Substitutions in a minibinder against a predicted phage recombinase

The target was a predicted RecA/RadA-family phage recombinase from Alphaproteobacteria, possibly a single domain of it, with this sequence: MATNFIQPGDTLTIPAPFDVLSGGIVIAGNIVGIAQGDALAGADLDVKTSGVWTLSKVGADDIELGAPLYWDDSAELVTITATDNTRLGTAAEAAGASVGSVAVKLIQL

The starting design was a helical minibinder of 76 residues: SPEAFFSTRQYRVRFYRSTARREGLPYTNQQIKQFIRDVDNGRPPPGNALEFVREAGRRMRRVEREFVERLRARLQ

This is the structural model for those sequences.
């Protein structure tokens, strides 16, 4: 076992910055992660900031394993397009054009 | 910084959008962006969206204050 393994999942408890549903992307300043439950804005919310998550992607994108991935908040999709989007993580699998989802390894900002 | 994020139009759009979805209101992203632009320019929201915009705005300012206070406390 690699000695640099710490533990599965880093979870931060924060006040929800907006209304969220479980599995939704949470971006608040330098915090980027996945909501672990439903929360109204202001309520305590557990956000997972690490791990590999299956997320919806821009179908036209042809994603290679290891590609940097971004969150397009207007489309609510993962994309390879960096412009105007938030760095989310790295592709943990290839996902070609017309595929609707991709595994993303979250990056801590 | 987290404080800079709460000032962004992106955050404000996300806040209003998420609130509208939870309340079952069918505002589009473009309508929400226009509401925020009108508020920033000192213009009243349209009458049919007035209460939504006022309430969501009050909620957003409260949440921002609470988030900043919680973050500040953790850094001390």
């Amino acid at each position: 076992m690699a000695t640099n393994f710490i533990q599965p999942g880093d979870t931060l408890t924060i006040p929800a910055p907006f209304d969220v549903l479980s599995g939704g992307i949470v971006i608040a300043g330098n915090i980027v992660g996945i909501a672990q439950g439903d929360a109204l804005a202001g309520a305590d919310l557990d956000v997972k900031t690490s791990g590999v998550w299956t997320l919806s992607k821009v179908g036209a994108d042809d994603i290679e394993l290891g590609a940097p991935l971004y969150w397009d908040d207007s489309a609510e999709l993962v994309t390879i397009t960096a412009t105007d989007n938030t760095r989310l993580g790295t592709a943990a699998e290839a996902a070609g054009a017309s595929v609707g989802s991709v595994a993303v390894k979250l990056i801590q900002l | 910084s987290p404080e800079a994020f709460f000032s962004t139009r992106q955050y404000r759009v996300r806040f209003y959008r998420s609130t509208a979805r939870r309340e079952g209101l069918p505002y589009t992203n473009q309508q929400i962006k226009q509401f925020i632009r009108d508020v920033d320019n000192g213009r009243p929201p349209p009458g049919n969206a007035l209460e939504f915009v006022r309430e969501a705005g009050r909620r957003m300012r409260r949440v921002e204050r609470e988030f900043v206070e919680r973050l500040r406390a953790r850094l001390q």

The site combined a nonpolar patch, formed by target P15, P17, F18, I27, A28 and A41, with the acidic target residues D19, D44, D73 and E76. Binder helices 2 and 4 made most of the contacts, joined by F5 from helix 1. All structures and binding outcomes were computed, with effects judged from the modelled complexes and never measured. Each variant was made from the best design so far and compared with it, and substitutions always refer to the binder.

1. R21Y was predicted to impair binding severely. In helix 2, binder R21 had formed a salt bridge with target E76, and with tyrosine there the complex could not be modelled reliably. A neutral, rigid ring cannot pair with a carboxylate as arginine does, so the lost charge is a likely cause. The starting design was retained.

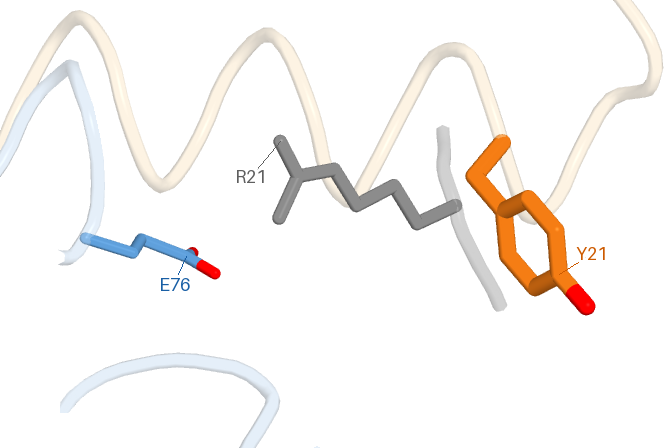
R21Y beside target E76, with the old side chain in gray, the new one in orange and target residues in blue. These views use one predicted model apiece and draw its polar contacts as dashes; the discussion ignores those that don't recur across predictions.

2. R14Q/S18A/V63G was expected to reduce affinity sharply, and its placement on the target was uncertain. In helix 2, binder R14 had touched target F18, the I25 backbone and D73, while binder S18 had hydrogen-bonded to the target D19 backbone. Binder V63, in helix 4, had rested against target P17, A41 and G42. Each substitution removed useful atoms, so none could be singled out, and all were discarded.

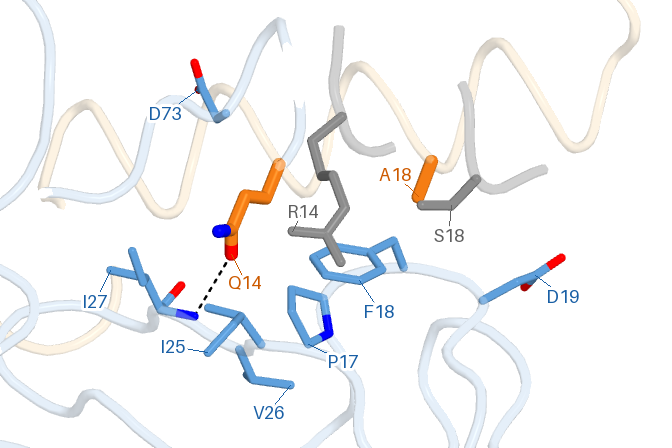
R14Q and S18A with target P17, F18, D19, I25 and D73.

3. F5Q/T19R/F67Y was predicted to be deleterious and was not kept. Binder Q5 hydrogen-bonded to the target G29 backbone but lacked the phenylalanine's contact with target I27. In helix 4, binder Y67 kept target P15 but lost I14 and A28. Binder R19 gained a salt bridge to target D19 while binder R59 lost its own, and binder R14 traded its target I25 hydrogen bond for contact with I27. The new polar bonds apparently did not repay these losses.

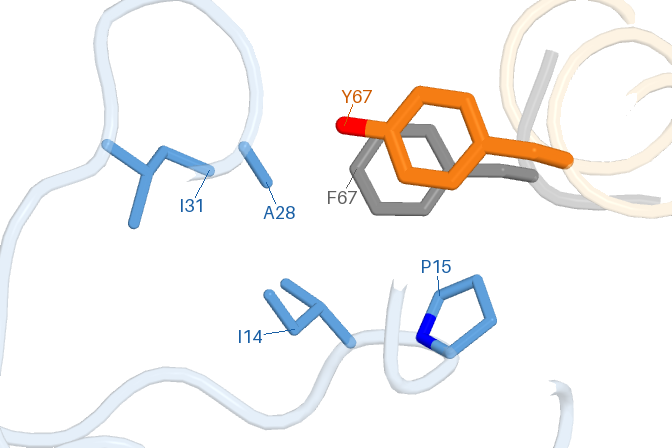
F67Y with target I14, P15, A28 and I31.

4. For R14N/K33H, a large loss of affinity was predicted, and no dependable complex emerged. Binder K33, in helix 3, had only grazed target S74, whereas binder R14 had spanned target F18, I25 and D73. Asparagine is probably too short to cover that distance, making it the likelier culprit, though it was not tested alone. Both substitutions were dropped.

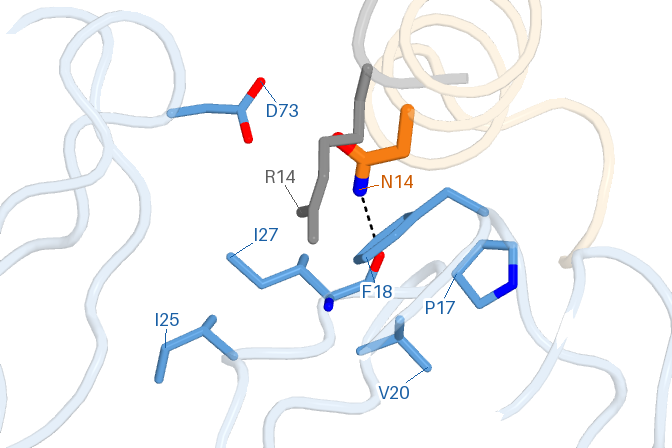
R14N with target F18, I25, I27 and D73.

5. R14Q on its own was predicted to impair binding and was rejected. The binding mode again became uncertain. Glutamine lacks the charge that paired with target D73 and offers less hydrocarbon to target F18. The penalty was smaller than in variant 2, suggesting that S18A, V63G or both had added to the damage there.

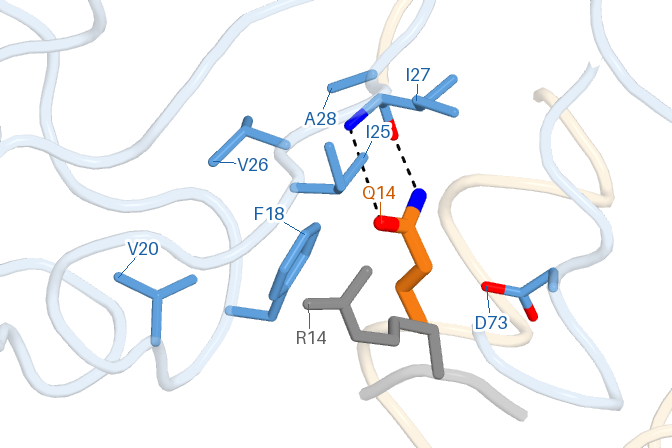
R14Q with target F18, I25, I27 and D73.

6. F5L/R14M/R74T was predicted to be neutral, so the starting design stayed. Binder M14 lost the salt bridge and backbone hydrogen bond but still lay against target F18 and D73. Binder L5 kept target A28 and G29 without reaching I27, and binder T74 gave up the arginine's hydrogen bond to the target T13 backbone. Set beside the glutamine result, this suggested that a long, flexible, nonpolar chain can stand in at binder position 14, although the other substitutions might have masked a cost.

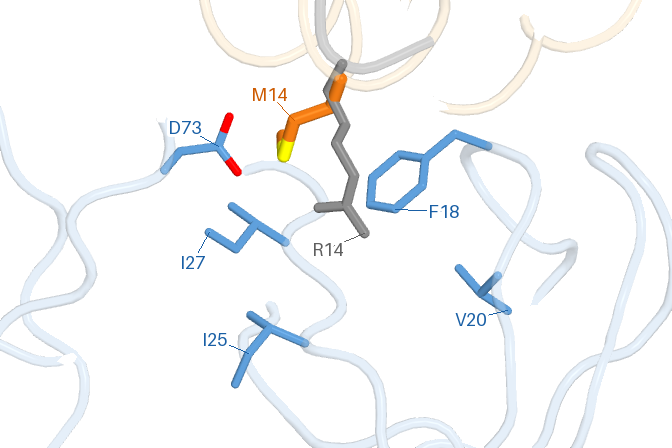
R14M with target F18, I25, I27 and D73.

7. F15W was expected to reduce affinity. Binder F15, in helix 2, had fitted against target P17, F18 and A41, and the tryptophan variant could not be positioned with confidence. Since both residues are aromatic, size is the more plausible explanation: the indole may have been too large for this space. Phenylalanine was retained.

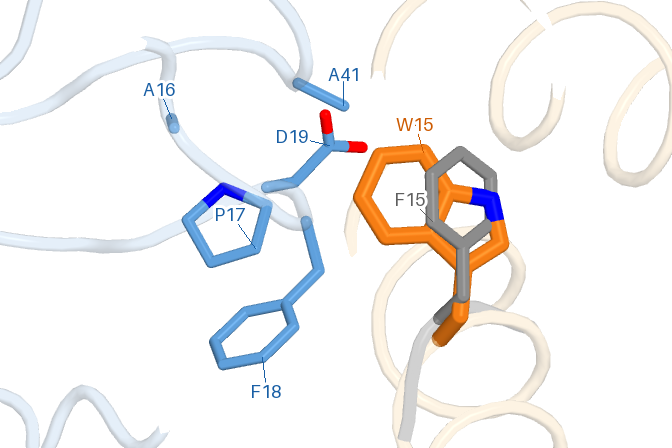
F15W, laid onto the earlier design's pose, with target P17, F18, D19 and A41.

8. The prediction for F6Y/S18K/E66I was impaired binding, and the variant was set aside. Binder position 6 remained marginal to target P17, while binder I66 gained contact with target P15. Binder K18 left target D19 to lie along F18 and pair with E76. Meanwhile, binder R14 lost its hydrogen bond to target I25, and binder F67 lost target I14 and A28. The added contacts may have come at the expense of established ones.

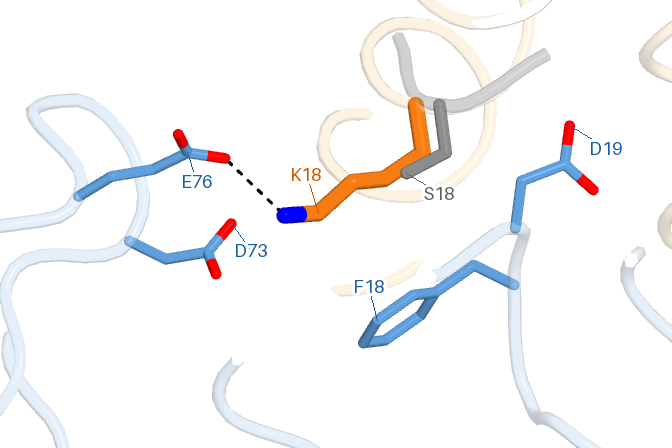
S18K with target F18, D19, D73 and E76.

9. E66L was predicted to improve binding and became the best design so far. In helix 4, binder E66 had only brushed target P15 and G42, whereas leucine settled against G42. Glycine has no side chain, leaving a surface that a nonpolar group can cover closely. Removing a negative charge facing an acidic site may also have helped. The gain came even though binder R22 lost a hydrogen bond to the target A39 backbone.

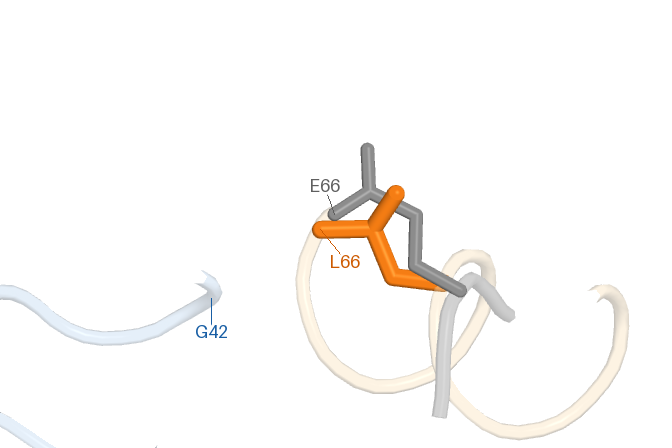
E66L with target G42.

10. S18R was predicted to be strongly deleterious and was discarded. Binder R18 kept the serine's hydrogen bond to the target D19 backbone and also reached target F18, the I25 backbone and D73. However, binder R14 lost its bond to target I25, and binder R17 lost its salt bridge to target E76. The new arginine probably competed with its neighbours for partners they already served, so a well-connected side chain could still weaken the modelled interface.

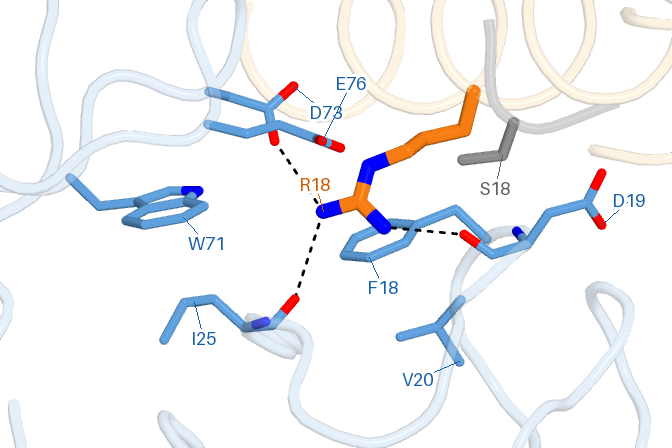
S18R with target F18, D19, I25, D73 and E76.

11. S18R/R21F/F67M was expected to reduce affinity greatly, and it yielded no trustworthy model of the complex. It combined the arginine from variant 10 with another aromatic replacement of binder R21, removing the salt bridge to target E76. Binder F67 had covered target P15, P17 and A28, but little could be learned about methionine there in such company. None of these substitutions went forward.

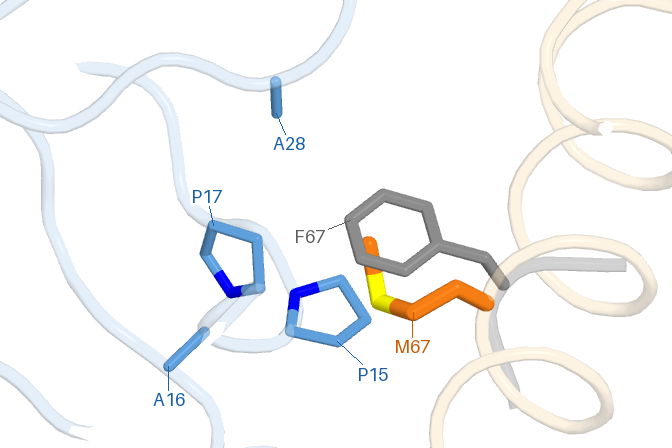
F67M, laid onto the earlier design's pose, with target P15, A16, P17 and A28.

12. With Y11M, binding was predicted to be markedly impaired, and the binder's position became doubtful. Binder Y11, in helix 2, had lain against target P17 and F18 while hydrogen-bonding to the P17 backbone. Methionine supplies neither a flat ring nor a hydroxyl, so nonpolar character alone seemed insufficient here. Tyrosine stayed.

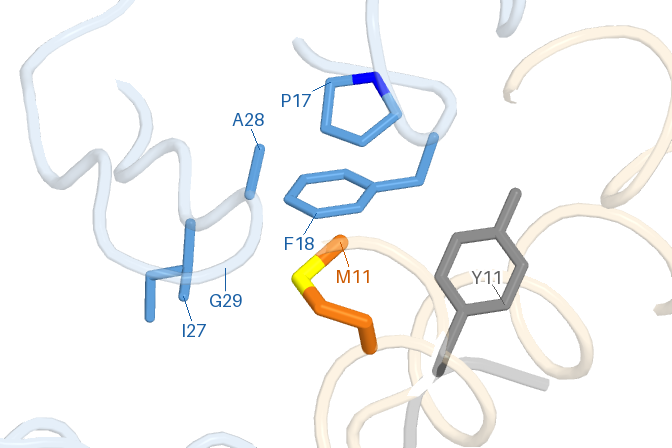
Y11M with target P17, F18, I27 and A28.

13. Q10K/T19S was expected to enhance affinity, and it joined E66L in the best design so far. Binder Q10, in helix 2, had made no lasting contact, while lysine reached the backbone of target D84 and formed a hydrogen bond. Binder S19 stayed as marginal to target D19 as threonine had been. The lysine is the more obvious source of the gain, though the pair was not separated.

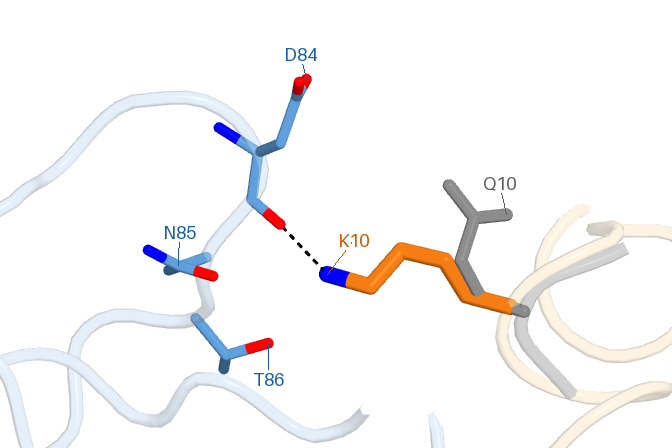
Q10K with target D84, N85 and T86.

14. S18T/R59K was predicted to impair binding and was not adopted. Binder T18 lay against target F18 and D19 but lacked the serine's backbone hydrogen bond. In helix 4, binder K59 scarcely reached target D19, with which arginine had formed a salt bridge. Lysine keeps the charge but is shorter and lacks the broad guanidinium group, which may explain the lost pairing. This variant alone could not assign the blame.

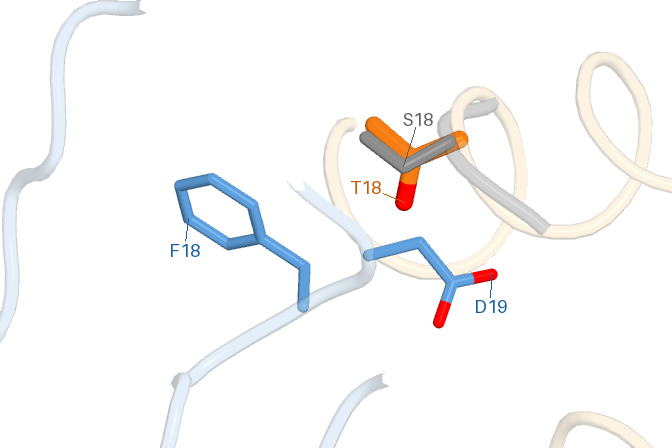
S18T with target F18 and D19.

15. Y11H/R59L was predicted to be highly deleterious and was rejected. Binder H11 still touched target P17 but lost both F18 and the backbone hydrogen bond. Binder L59 could not form the salt bridge to target D19 and only skimmed A41. Either loss could have mattered, and the histidine's reduced contacts fitted the idea that binder position 11 needs the full reach of tyrosine.

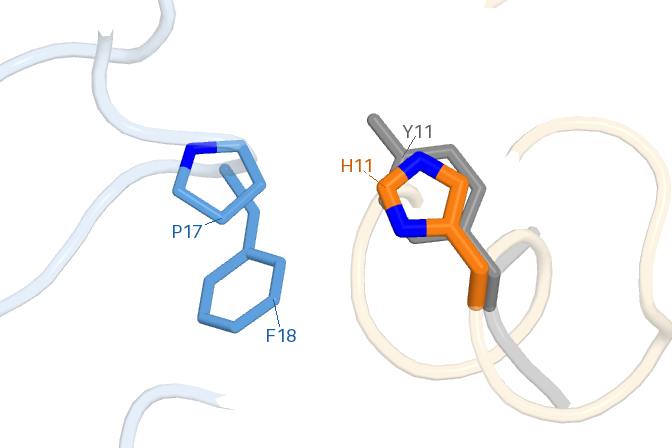
Y11H with target P17 and F18.

16. A73R was expected to leave affinity essentially unchanged. Neither alanine nor arginine at this helix 4 position made a persistent contact with the target. Extra positive charge evidently offered little without a partner in reach, and the substitution was not carried forward.

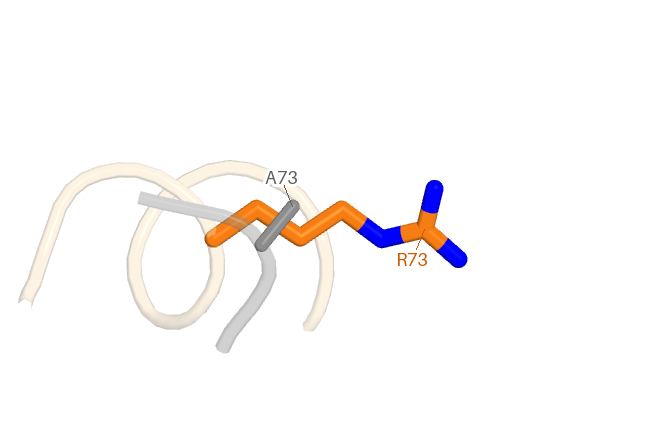
A73R, with no target residue close enough to be drawn.

17. R14H/F15I was predicted to impair binding severely, leaving the binding mode unresolved. Binder R14 had contacted target F18 and D73, and binder F15 had contacted target P17, F18 and A41. Histidine is shorter than arginine, and branched isoleucine cannot reproduce an aromatic face, so together they probably uncovered much of target F18. Neither was kept.

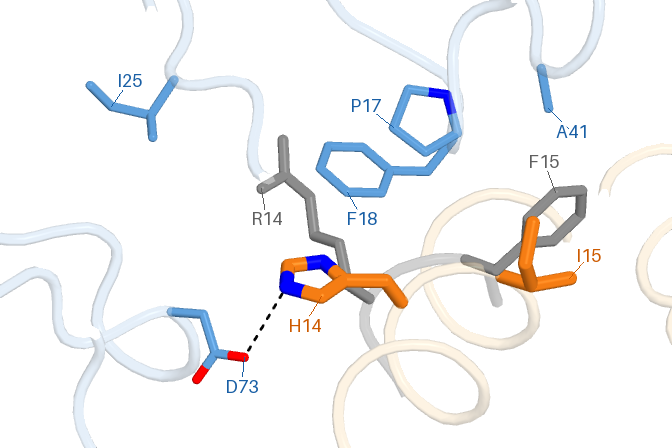
R14H and F15I with target P17, F18, I25, A41 and D73.

18. S18T/E23L/N29D was predicted to be beneficial and became the best design so far. Binder T18 again exchanged the serine's hydrogen bond for contact with target F18, while staying against D19. Binder position 23, in helix 2, remained clear of the target, and binder D29, in helix 3, lost the asparagine's hydrogen bond to the target S74 backbone. These contacts did not readily explain the gain. Threonine's presence here did suggest that R59K had been the liability in variant 14.

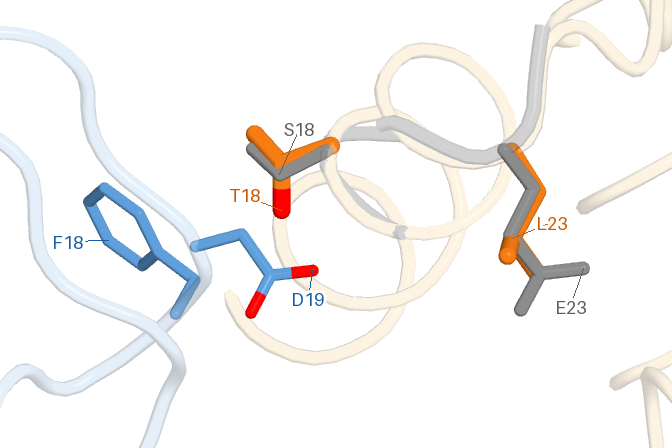
S18T and E23L with target F18 and D19.

The best design overall carried Q10K/S18T/T19S/E23L/N29D/E66L. It had a confidently modelled interface and was predicted to bind far better than the starting design. Its sequence was: SPEAFFSTRKYRVRFYRTSARRLGLPYTDQQIKQFIRDVDNGRPPPGNALEFVREAGRRMRRVERLFVERLRARLQ

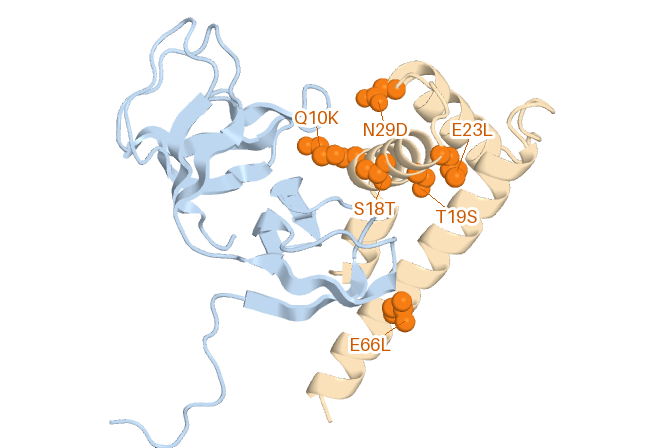
The whole final complex, with the target in pale blue, the binder in pale orange and side chains that differ from the start as orange spheres.

For this target, the predictions favored close nonpolar coverage of target P17 and F18, with tyrosine at binder position 11 and phenylalanine at 15. Binder position 14 suited a long side chain: arginine reached target F18, I25 and D73, and methionine was tolerated in combination. Binder F5, V63 and F67 covered the rest of the nonpolar patch, though none was tested alone, and leucine at binder position 66 was favored over glutamate beside target P15 and G42.

Around this core, the favored designs matched target acids with binder arginines: R21 with target E76, R17 with target D73, R22 and R59 with target D19, and R70 with target D44. Only R21 among these was tested singly. Binder K10 extended the interface to target D84, and binder position 18 suited a small serine or threonine.

The predictions argued against replacing binder Y11, enlarging F15, placing shorter polar residues at 14 or aromatic ones at 21, and giving up the R59 salt bridge. They also disfavored long basic side chains at binder position 18, where extra charge appeared to displace contacts that neighbouring residues already made.